Student: What is the target?

Tutor: The bacterial protein Gll1679, or possibly one domain of it.

Student: I have its sequence as: MSSFVLDCSIAICWCIEDEATPQTDALLERLRDEGAIVPPLWYFELGNVLLQAERRGRLNAAQVSARLGLIAELPISSDEGRAARALHETLLLARGEKLTLYDAAYLELAMRRALPIATKDSALRAAALRVGVDVLPP

And the starting 73-residue minibinder as: NNKVTLFELKFMRKVFLVLIKEKYPGWNKEEIKEYLLNHRDEFYDFVEKVMEEHGLIPGEDFDDELDEVYSDL

Here is the predicted structure of the unmutated complex.
């Protein structure tokens, strides 16, 4: 079903900022055709970015609401979160790769599902390469 | 202000194409394009629905921007 793990940093390029590139547009086309999977925290991260943009006056409430509604139409699946995984596998990965726990959740998902990870975050991209997870865009 | 932007219209187009692909999953790009050339009202209705649901209003260049976004399908 899903063909890659989607980091919030990529989704932000689709809905919040004028930083769309041919590479991030191609990932939206891939998402359309093949779907993507996210950890459950992804929704909170996206919501927080949009809420902060609203609080800073970059977006108003209508603009935030429309972006969330449009994102909800995309074929994004949520991985089932488990506290035991967060307390063990993800924490160990965060320590070993010197990532935040949140970034490690994306990487752990990509490793467990044997999927590439789509992200603009330089620390997450570097960690993915070290552990043999392909990174999008290349 | 709540004026819809070209960026938002382009994002609405991208989401609209997701919805069409879900409705007709076996269609290639040419089949989708031919469908949309004959169903302009569906895209315009989707845009208007999103704007109404979320409180967005037409900007000064709305008609031209919507036509541009539609023609890029």
């Amino acid at each position: 079903m899903s063909s890659f793990v989607l980091d919030c940093s990529i989704a932000i390029c689709w809905c919040i900022e004028d930083e769309a590139t041919p590479q991030t547009d191609a990932l939206l086309e891939r998402l359309r055709d093949e779907g993507a999977i996210v950890p459950p925290l992804w929704y909170f991260e996206l919501g927080n970015v949009l809420l902060q943009a609203e609080r800073r006056g970059r977006l108003n409430a209508a603009q935030v609401s429309a972006r969330l509604g449009l994102i909800a139409e995309l074929p994004i699946s949520s991985d089932e979160g488990r506290a035991a995984r967060a307390l063990h596998e993800t924490l160990l990965l965060a320590r070993g790769e010197k990532l935040t726990l949140y970034d490690a959740a994306y990487l752990e998902l990509a490793m467990r599902r044997a999927l590439p990870i789509a992200t603009k975050d330089s620390a997450l991209r570097a960690a993915a390469l070290r552990v043999g997870v392909d990174v999008l865009p290349p | 202000n709540n004026k819809v932007t070209l960026f938002e219209l382009k994002f609405m187009r991208k989401v609209f194409l997701v919805l069409i692909k879900e409705k007709y999953p076996g269609w290639n790009k040419e089949e989708i394009k031919e469908y949309l050339l004959n169903h302009r009202d569906e895209f315009y209705d989707f845009v208007e629905k999103v704007m109404e649901e979320h409180g967005l209003i037409p900007g000064e260049d709305f008609d031209d921007e919507l036509d541009e976004v539609y023609s890029d399908l």

Where do they meet?

Tutor: On a mostly helical surface, where the target's Leu28, Leu70, Ile71 and Leu74 lie among charged residues such as Arg32, Arg67 and Glu73. The binder's first helix makes most of the contacts. All structures and binding changes here are computational predictions, not observations.

Student: Take K3E/F7P. The binder's Lys3 has no steady contact, while Phe7 rests on the target's Cys15, Ile16 and Glu17. Is this mutant predicted to strengthen or weaken binding?

Tutor: Predicted to weaken it, so the start remains the current lead. Glu3 only grazes the target's Gln63, and Pro7 keeps just Glu17. Proline probably covers too little surface and may disturb the helix.

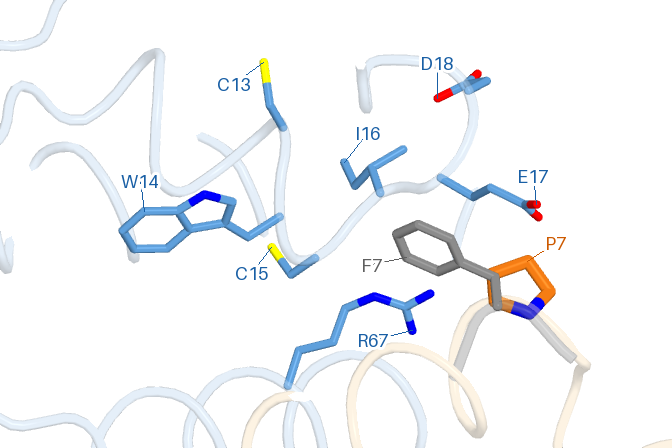
F7P near the target's Cys15, Ile16 and Glu17, with the old side chain gray, the new one orange and target residues blue. Dashes in these pictures mark polar contacts in a single prediction; the description keeps to bonds found in a majority of the models.

Student: In N1R/F11W, Asn1 starts with a backbone hydrogen bond to the target's Asn60, and Phe11 touches Cys15, Leu70 and Ile71. Would this hurt the binder's grip?

Tutor: Yes, predicted binding weakens greatly. Arg1 keeps the bond, and Trp11 adds the target's Trp14 and Leu74. The contacts don't explain the loss, though tryptophan may be too bulky here.

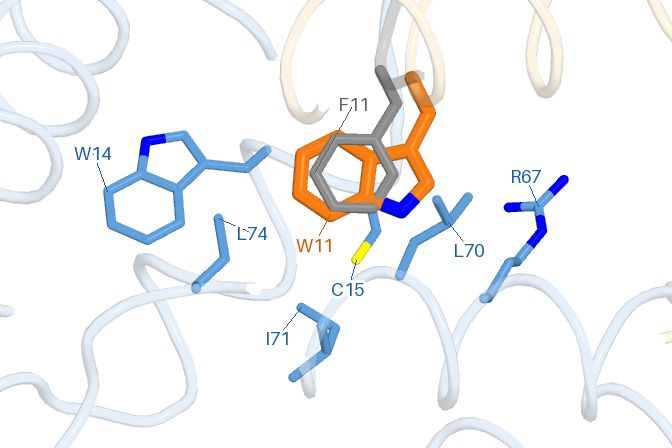
F11W beside the target's Cys15, Leu70, Ile71 and Leu74.

Student: N1S/K14M replaces Asn1 again, plus Lys14, which forms a salt bridge with the target's Asp25 and touches Leu28. Should I expect a boost?

Tutor: Yes, a boost is predicted, making this the current lead. Ser1 keeps the backbone bond. Met14 gives up the bridge but lies against the target's Leu28, Glu29 and Arg32, while the binder's Lys21 pairs with Asp33. Flexible, nonpolar methionine may suit leucine and the carbon stems of those charged neighbors, although neither change is tested alone.

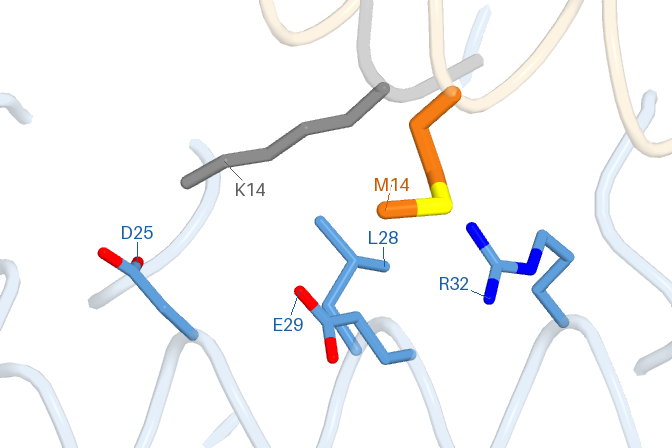
K14M among the target's Asp25, Leu28, Glu29 and Arg32.

Student: On that lead, Ser1 bonds to the target's Asn60 and Lys29 brushes Asp33. Would S1L/K29N tighten or loosen the grip?

Tutor: Loosen it, the model says. Leu1 retains the backbone bond, and Asn29 only skims the target's Arg32 and Asp33. Those similar contacts leave the decline unexplained.

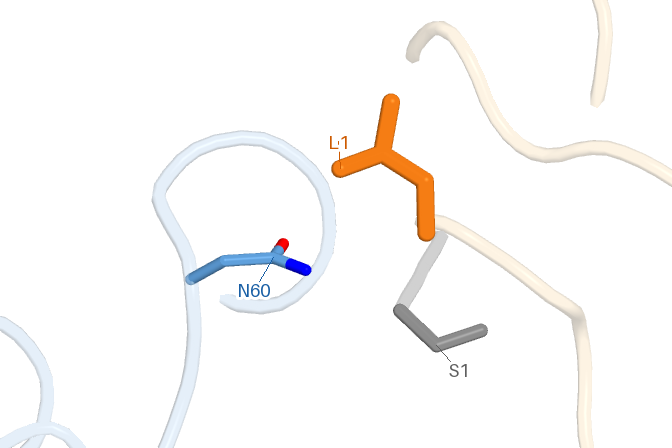
S1L next to the target's Asn60.

Student: Val15 sits against the target's Leu70 and Glu73. Up, down or flat: how does V15M affect predicted binding?

Tutor: Sharply down. The model cannot place this mutant confidently, so its contacts are unknown. Since this is a lone change, I infer that the spot suits compact valine better than a longer chain.

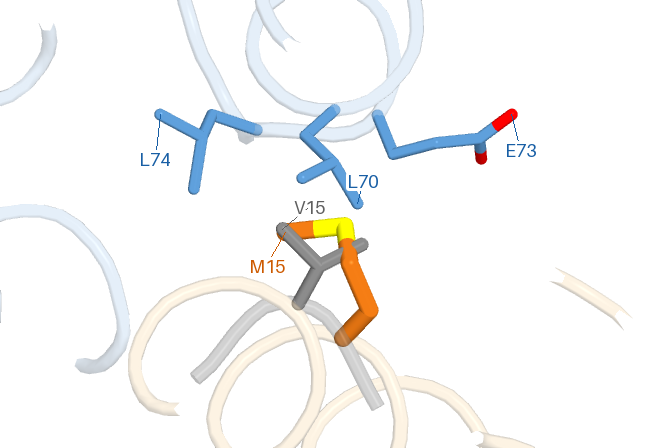
V15M with the target's Leu70, Glu73 and Leu74.

Student: Met14 touches the target's Leu28, Glu29 and Arg32, and Leu17 also touches Arg32. Should M14R/L17M be considered a gain-of-binding mutant?

Tutor: No, it is predicted to lose a great deal. Arg14 restores the Asp25 bridge and keeps Leu28, but leaves Glu29 and Arg32, which Met17 hardly reaches. Nonpolar coverage may be worth more here than that salt bridge.

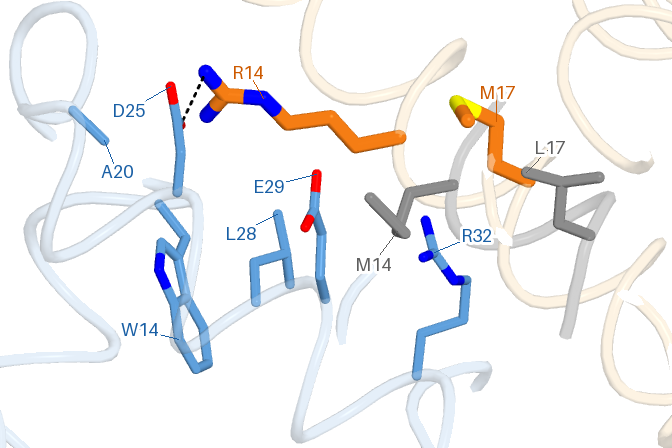
M14R/L17M near the target's Asp25, Leu28, Glu29 and Arg32.

Student: The lead's Phe7 covers the target's Trp14 through Glu17, and Met12 touches Leu70. Is F7L/M12Y predicted to strengthen or weaken binding?

Tutor: To weaken it severely. No reliable bound arrangement emerges, so I can only suggest that losing one ring or crowding in another spoils the fit.

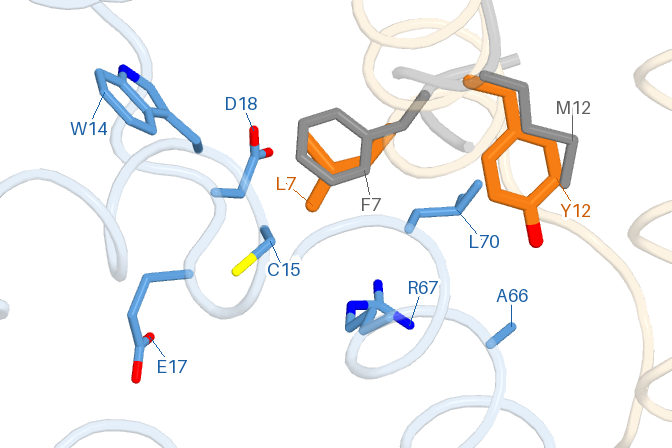
F7L/M12Y with the target's Trp14, Cys15, Glu17 and Leu70.

Student: Glu22 grazes the target's Glu73, and Leu56 rests on Ala62. Would E22A/L56F hurt the grip?

Tutor: Yes, badly, by prediction. Ala22 has no steady partner, while Phe56 spreads over the target's Ala62, Gln63 and Ala66. The binder's Phe7 loses Ile16 and its Phe11 loses Leu28, so the larger loop residue may shift the main helix.

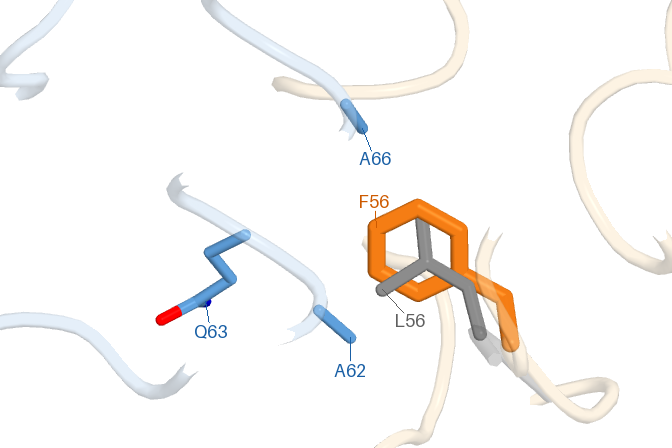
L56F beside the target's Ala62, Gln63 and Ala66.

Student: S1F/L17Y replaces Ser1, bonded to the target's Asn60, and Leu17, which touches Arg32. Should I expect a boost?

Tutor: No, expect a decline. Both contacts persist, but the binder's Lys21 loses its bridge to the target's Asp33. The rings find no new partners, so their bulk probably offers little.

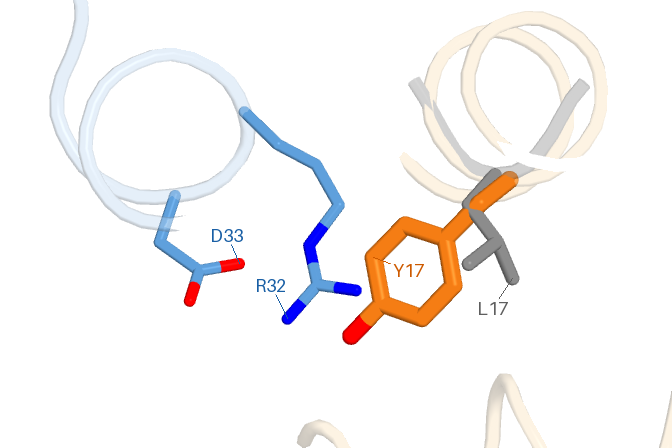
L17Y near the target's Arg32 and Asp33.

Student: Back to Phe7, over the target's Trp14 through Glu17, and Met12, on Leu70. Would F7M/M12W tighten or loosen the grip?

Tutor: Loosen it considerably, in the prediction. Met7 holds only Glu17, Trp12 gains nothing beyond Leu70, and the binder's Met14 slips off Glu29 and Arg32. A thin chain seems a poor substitute for the broad ring, though Trp12 may contribute.

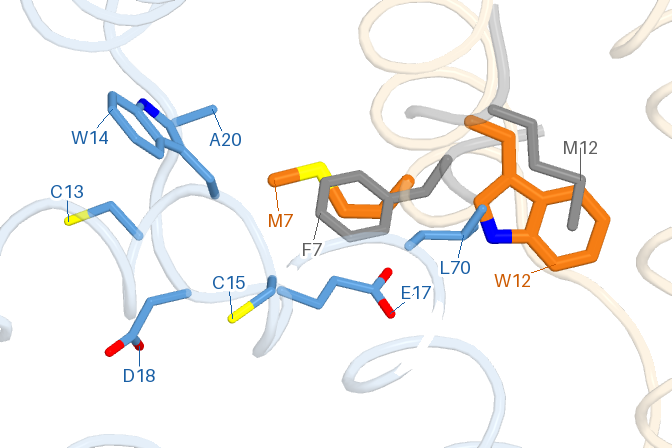
F7M/M12W with the target's Trp14, Cys15, Glu17 and Leu70.

Student: F7I/E8D replaces that same ring and Glu8, which lies against the target's Arg67 and forms a salt bridge with it. Is predicted binding up, down or flat?

Tutor: Far down. Ile7 merely brushes the target's Trp14, Cys15 and Arg67. Asp8 keeps the bridge but loses the close packing. Both side chains probably lack reach.

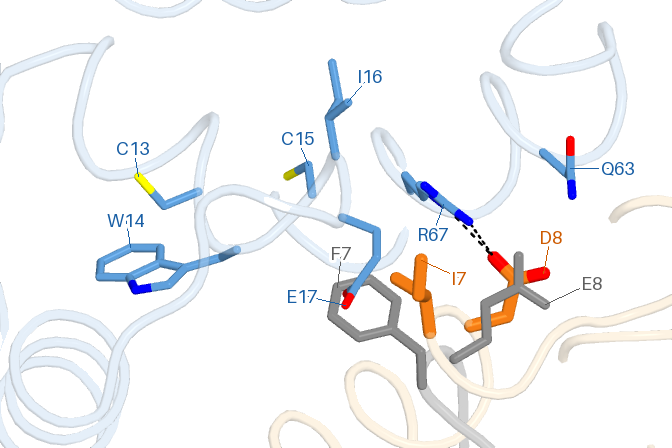
F7I/E8D near the target's Trp14, Cys15 and Arg67.

Student: Lys21 pairs with the target's Asp33, and Leu56 touches Ala62. Does K21R/L56M count as a gain of binding?

Tutor: No, it is a predicted loss. Arg21 keeps the bridge but comes close to the target's Arg32, where like charges may repel. Met56 only grazes Ala66, and the binder's His54 loses its bond to the Ser65 backbone.

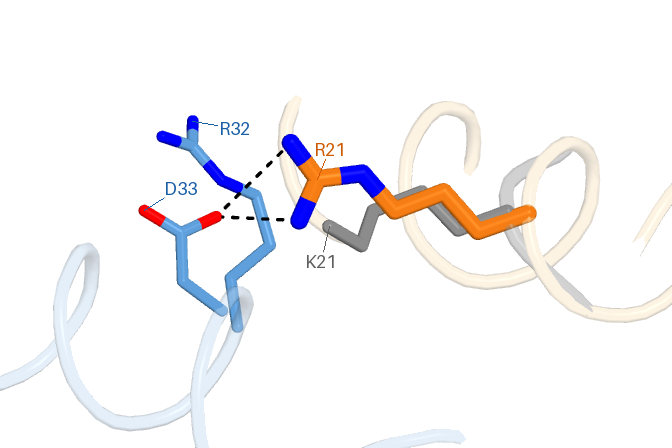
K21R beside the target's Arg32 and Asp33.

Student: Phe7 covers the target's Trp14 through Glu17, and Phe11 now meets Leu28, Leu70, Ile71 and Leu74. Is F7Y/F11P predicted to strengthen or weaken binding?

Tutor: To weaken it greatly. Tyr7 keeps its partners and adds Arg67, but Pro11 retains only Leu70. Proline is the likelier cause, since it strips away hydrophobic contact and cannot donate a helical hydrogen bond.

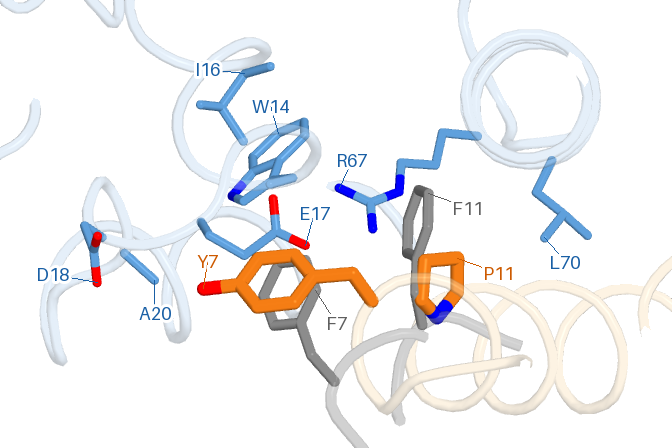
F7Y/F11P with the target's Trp14, Glu17, Arg67 and Leu70.

Student: F11M/M12A replaces Phe11, in that hydrophobic cluster, and Met12, on the target's Leu70. Would it hurt the grip?

Tutor: Yes, modelled binding weakens. Met11 touches the target's Arg67, Leu70 and Ile71 but misses Leu28 and Leu74, and Ala12 scarcely reaches Leu70. Together they probably leave the patch underfilled.

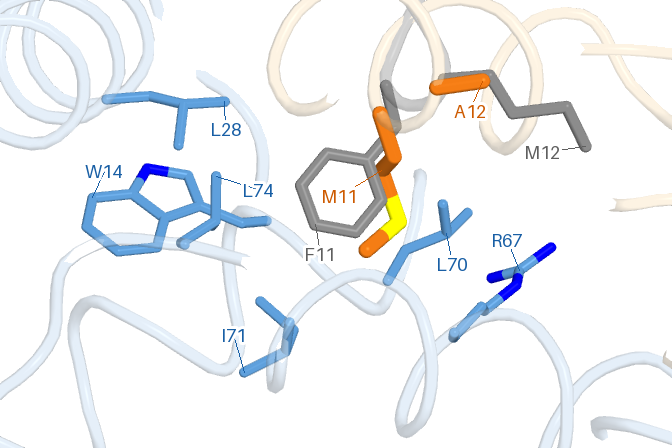
F11M/M12A among the target's Leu28, Leu70, Ile71 and Leu74.

Student: Phe46 brushes the target's Leu70. His54 sits on Ser65 and Ala66, hydrogen bonding to the serine's side chain and backbone. Should I expect F46I/H54Q to boost binding?

Tutor: No, expect a steep decline. Gln54 stays against both residues but makes neither bond, and the binder's Ile46 and Val50 both fall away from Leu70. Histidine's geometry may matter, as may Phe46's support of the fold.

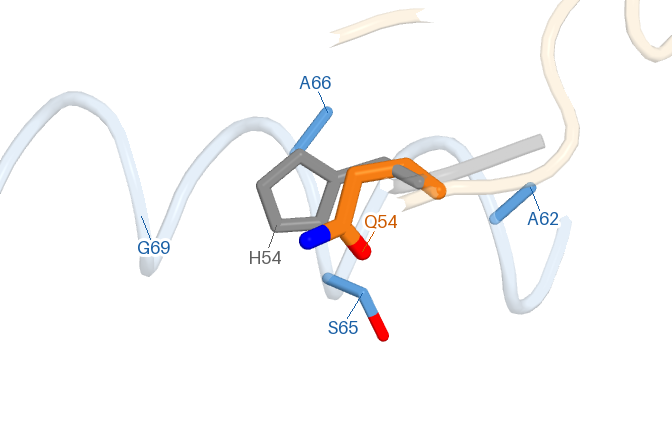
H54Q near the target's Ser65 and Ala66.

Student: M14F/H54W replaces Met14, on the target's Leu28, Glu29 and Arg32, and His54, bonded to Ser65. Tighter or looser?

Tutor: Much looser, the model predicts. Phe14 adds the target's Leu74 and Trp54 adds Gly69, but the Ser65 bonds vanish and the binder's Phe11 loses Leu28. Extra bulk apparently cannot replace well-placed hydrogen bonds, and may displace neighbors.

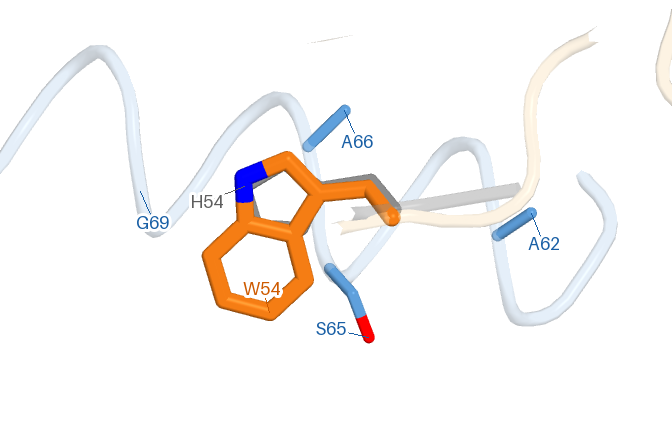
H54W beside the target's Ser65, Ala66 and Gly69.

Student: Leu17 touches the target's Arg32, and Glu22 grazes Glu73. Does L17M/E22R send predicted binding up, down or flat?

Tutor: Up, and it becomes the current lead. Met17 stays on Arg32, while Arg22 forms a salt bridge with Glu73 and a hydrogen bond to its backbone. The binder's Lys21 loses its Asp33 bridge. Turning a like-charge pairing into an attraction is the probable benefit, though Arg22 is not tested alone.

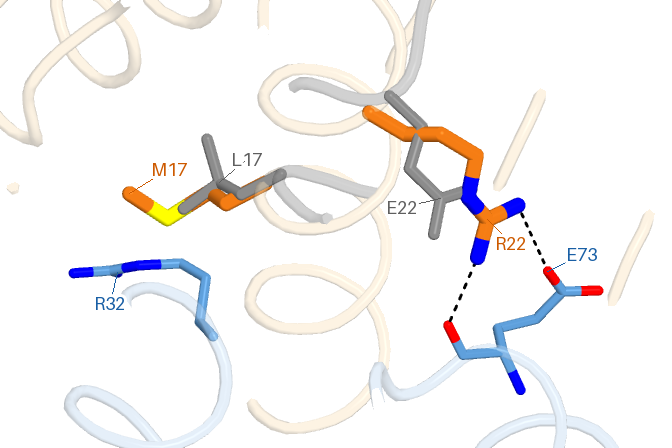
L17M/E22R with the target's Arg32 and Glu73.

Student: In this lead, the binder's Lys29 just touches the target's Arg32. Should K29D be considered a gain-of-binding mutant?

Tutor: Yes, it is predicted to gain, and it is carried forward. Asp29 forms a salt bridge with Arg32, and the binder's Ile32 settles against that arginine as Met17 leaves it. This lone change earns the credit, probably through complementary charge, which neutral Asn29 could not supply.

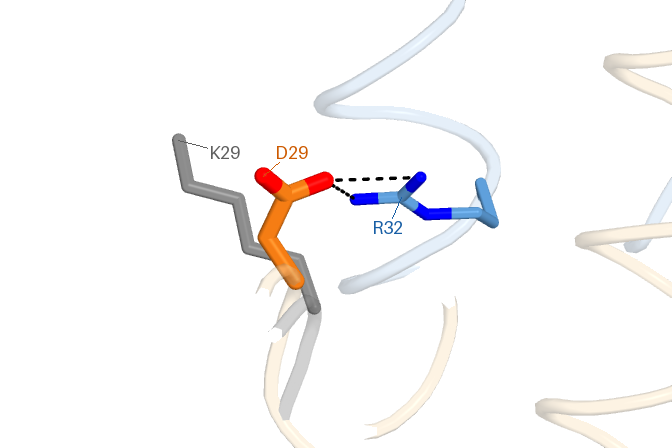
K29D next to the target's Arg32.

Student: Which design is best overall?

Tutor: The one carrying N1S/K14M/L17M/E22R/K29D, predicted to bind far better than the start, with a confidently modelled interface. Its sequence is: SNKVTLFELKFMRMVFMVLIKRKYPGWNDEEIKEYLLNHRDEFYDFVEKVMEEHGLIPGEDFDDELDEVYSDL

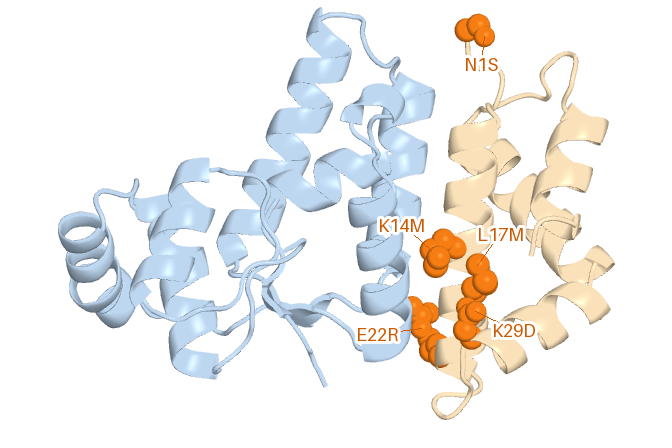
The final complex, with the target pale blue, the binder pale orange and side chains that differ from the start as orange spheres.

Student: So what does this target want from a binder?

Tutor: The predictions favor a closely fitted, nonpolar helix face: Phe7 over the target's Trp14 through Glu17, Phe11 in its leucine-rich cluster, Met12 and compact Val15 on Leu70, and flexible Met14 beside Leu28. Around that, they favor complementary polar groups: the binder's Glu8 for Arg67, Arg22 for Glu73, Asp29 for Arg32, and His54 for Ser65.

They argue against proline in the main helix, trading away the rings at binder positions 7 and 11, extra bulk at 12, 15, 54 or 56, and like charges near the target's Arg32 or Glu73. Most changes come in pairs, so the evidence for individual positions is firmest at 15 and 29.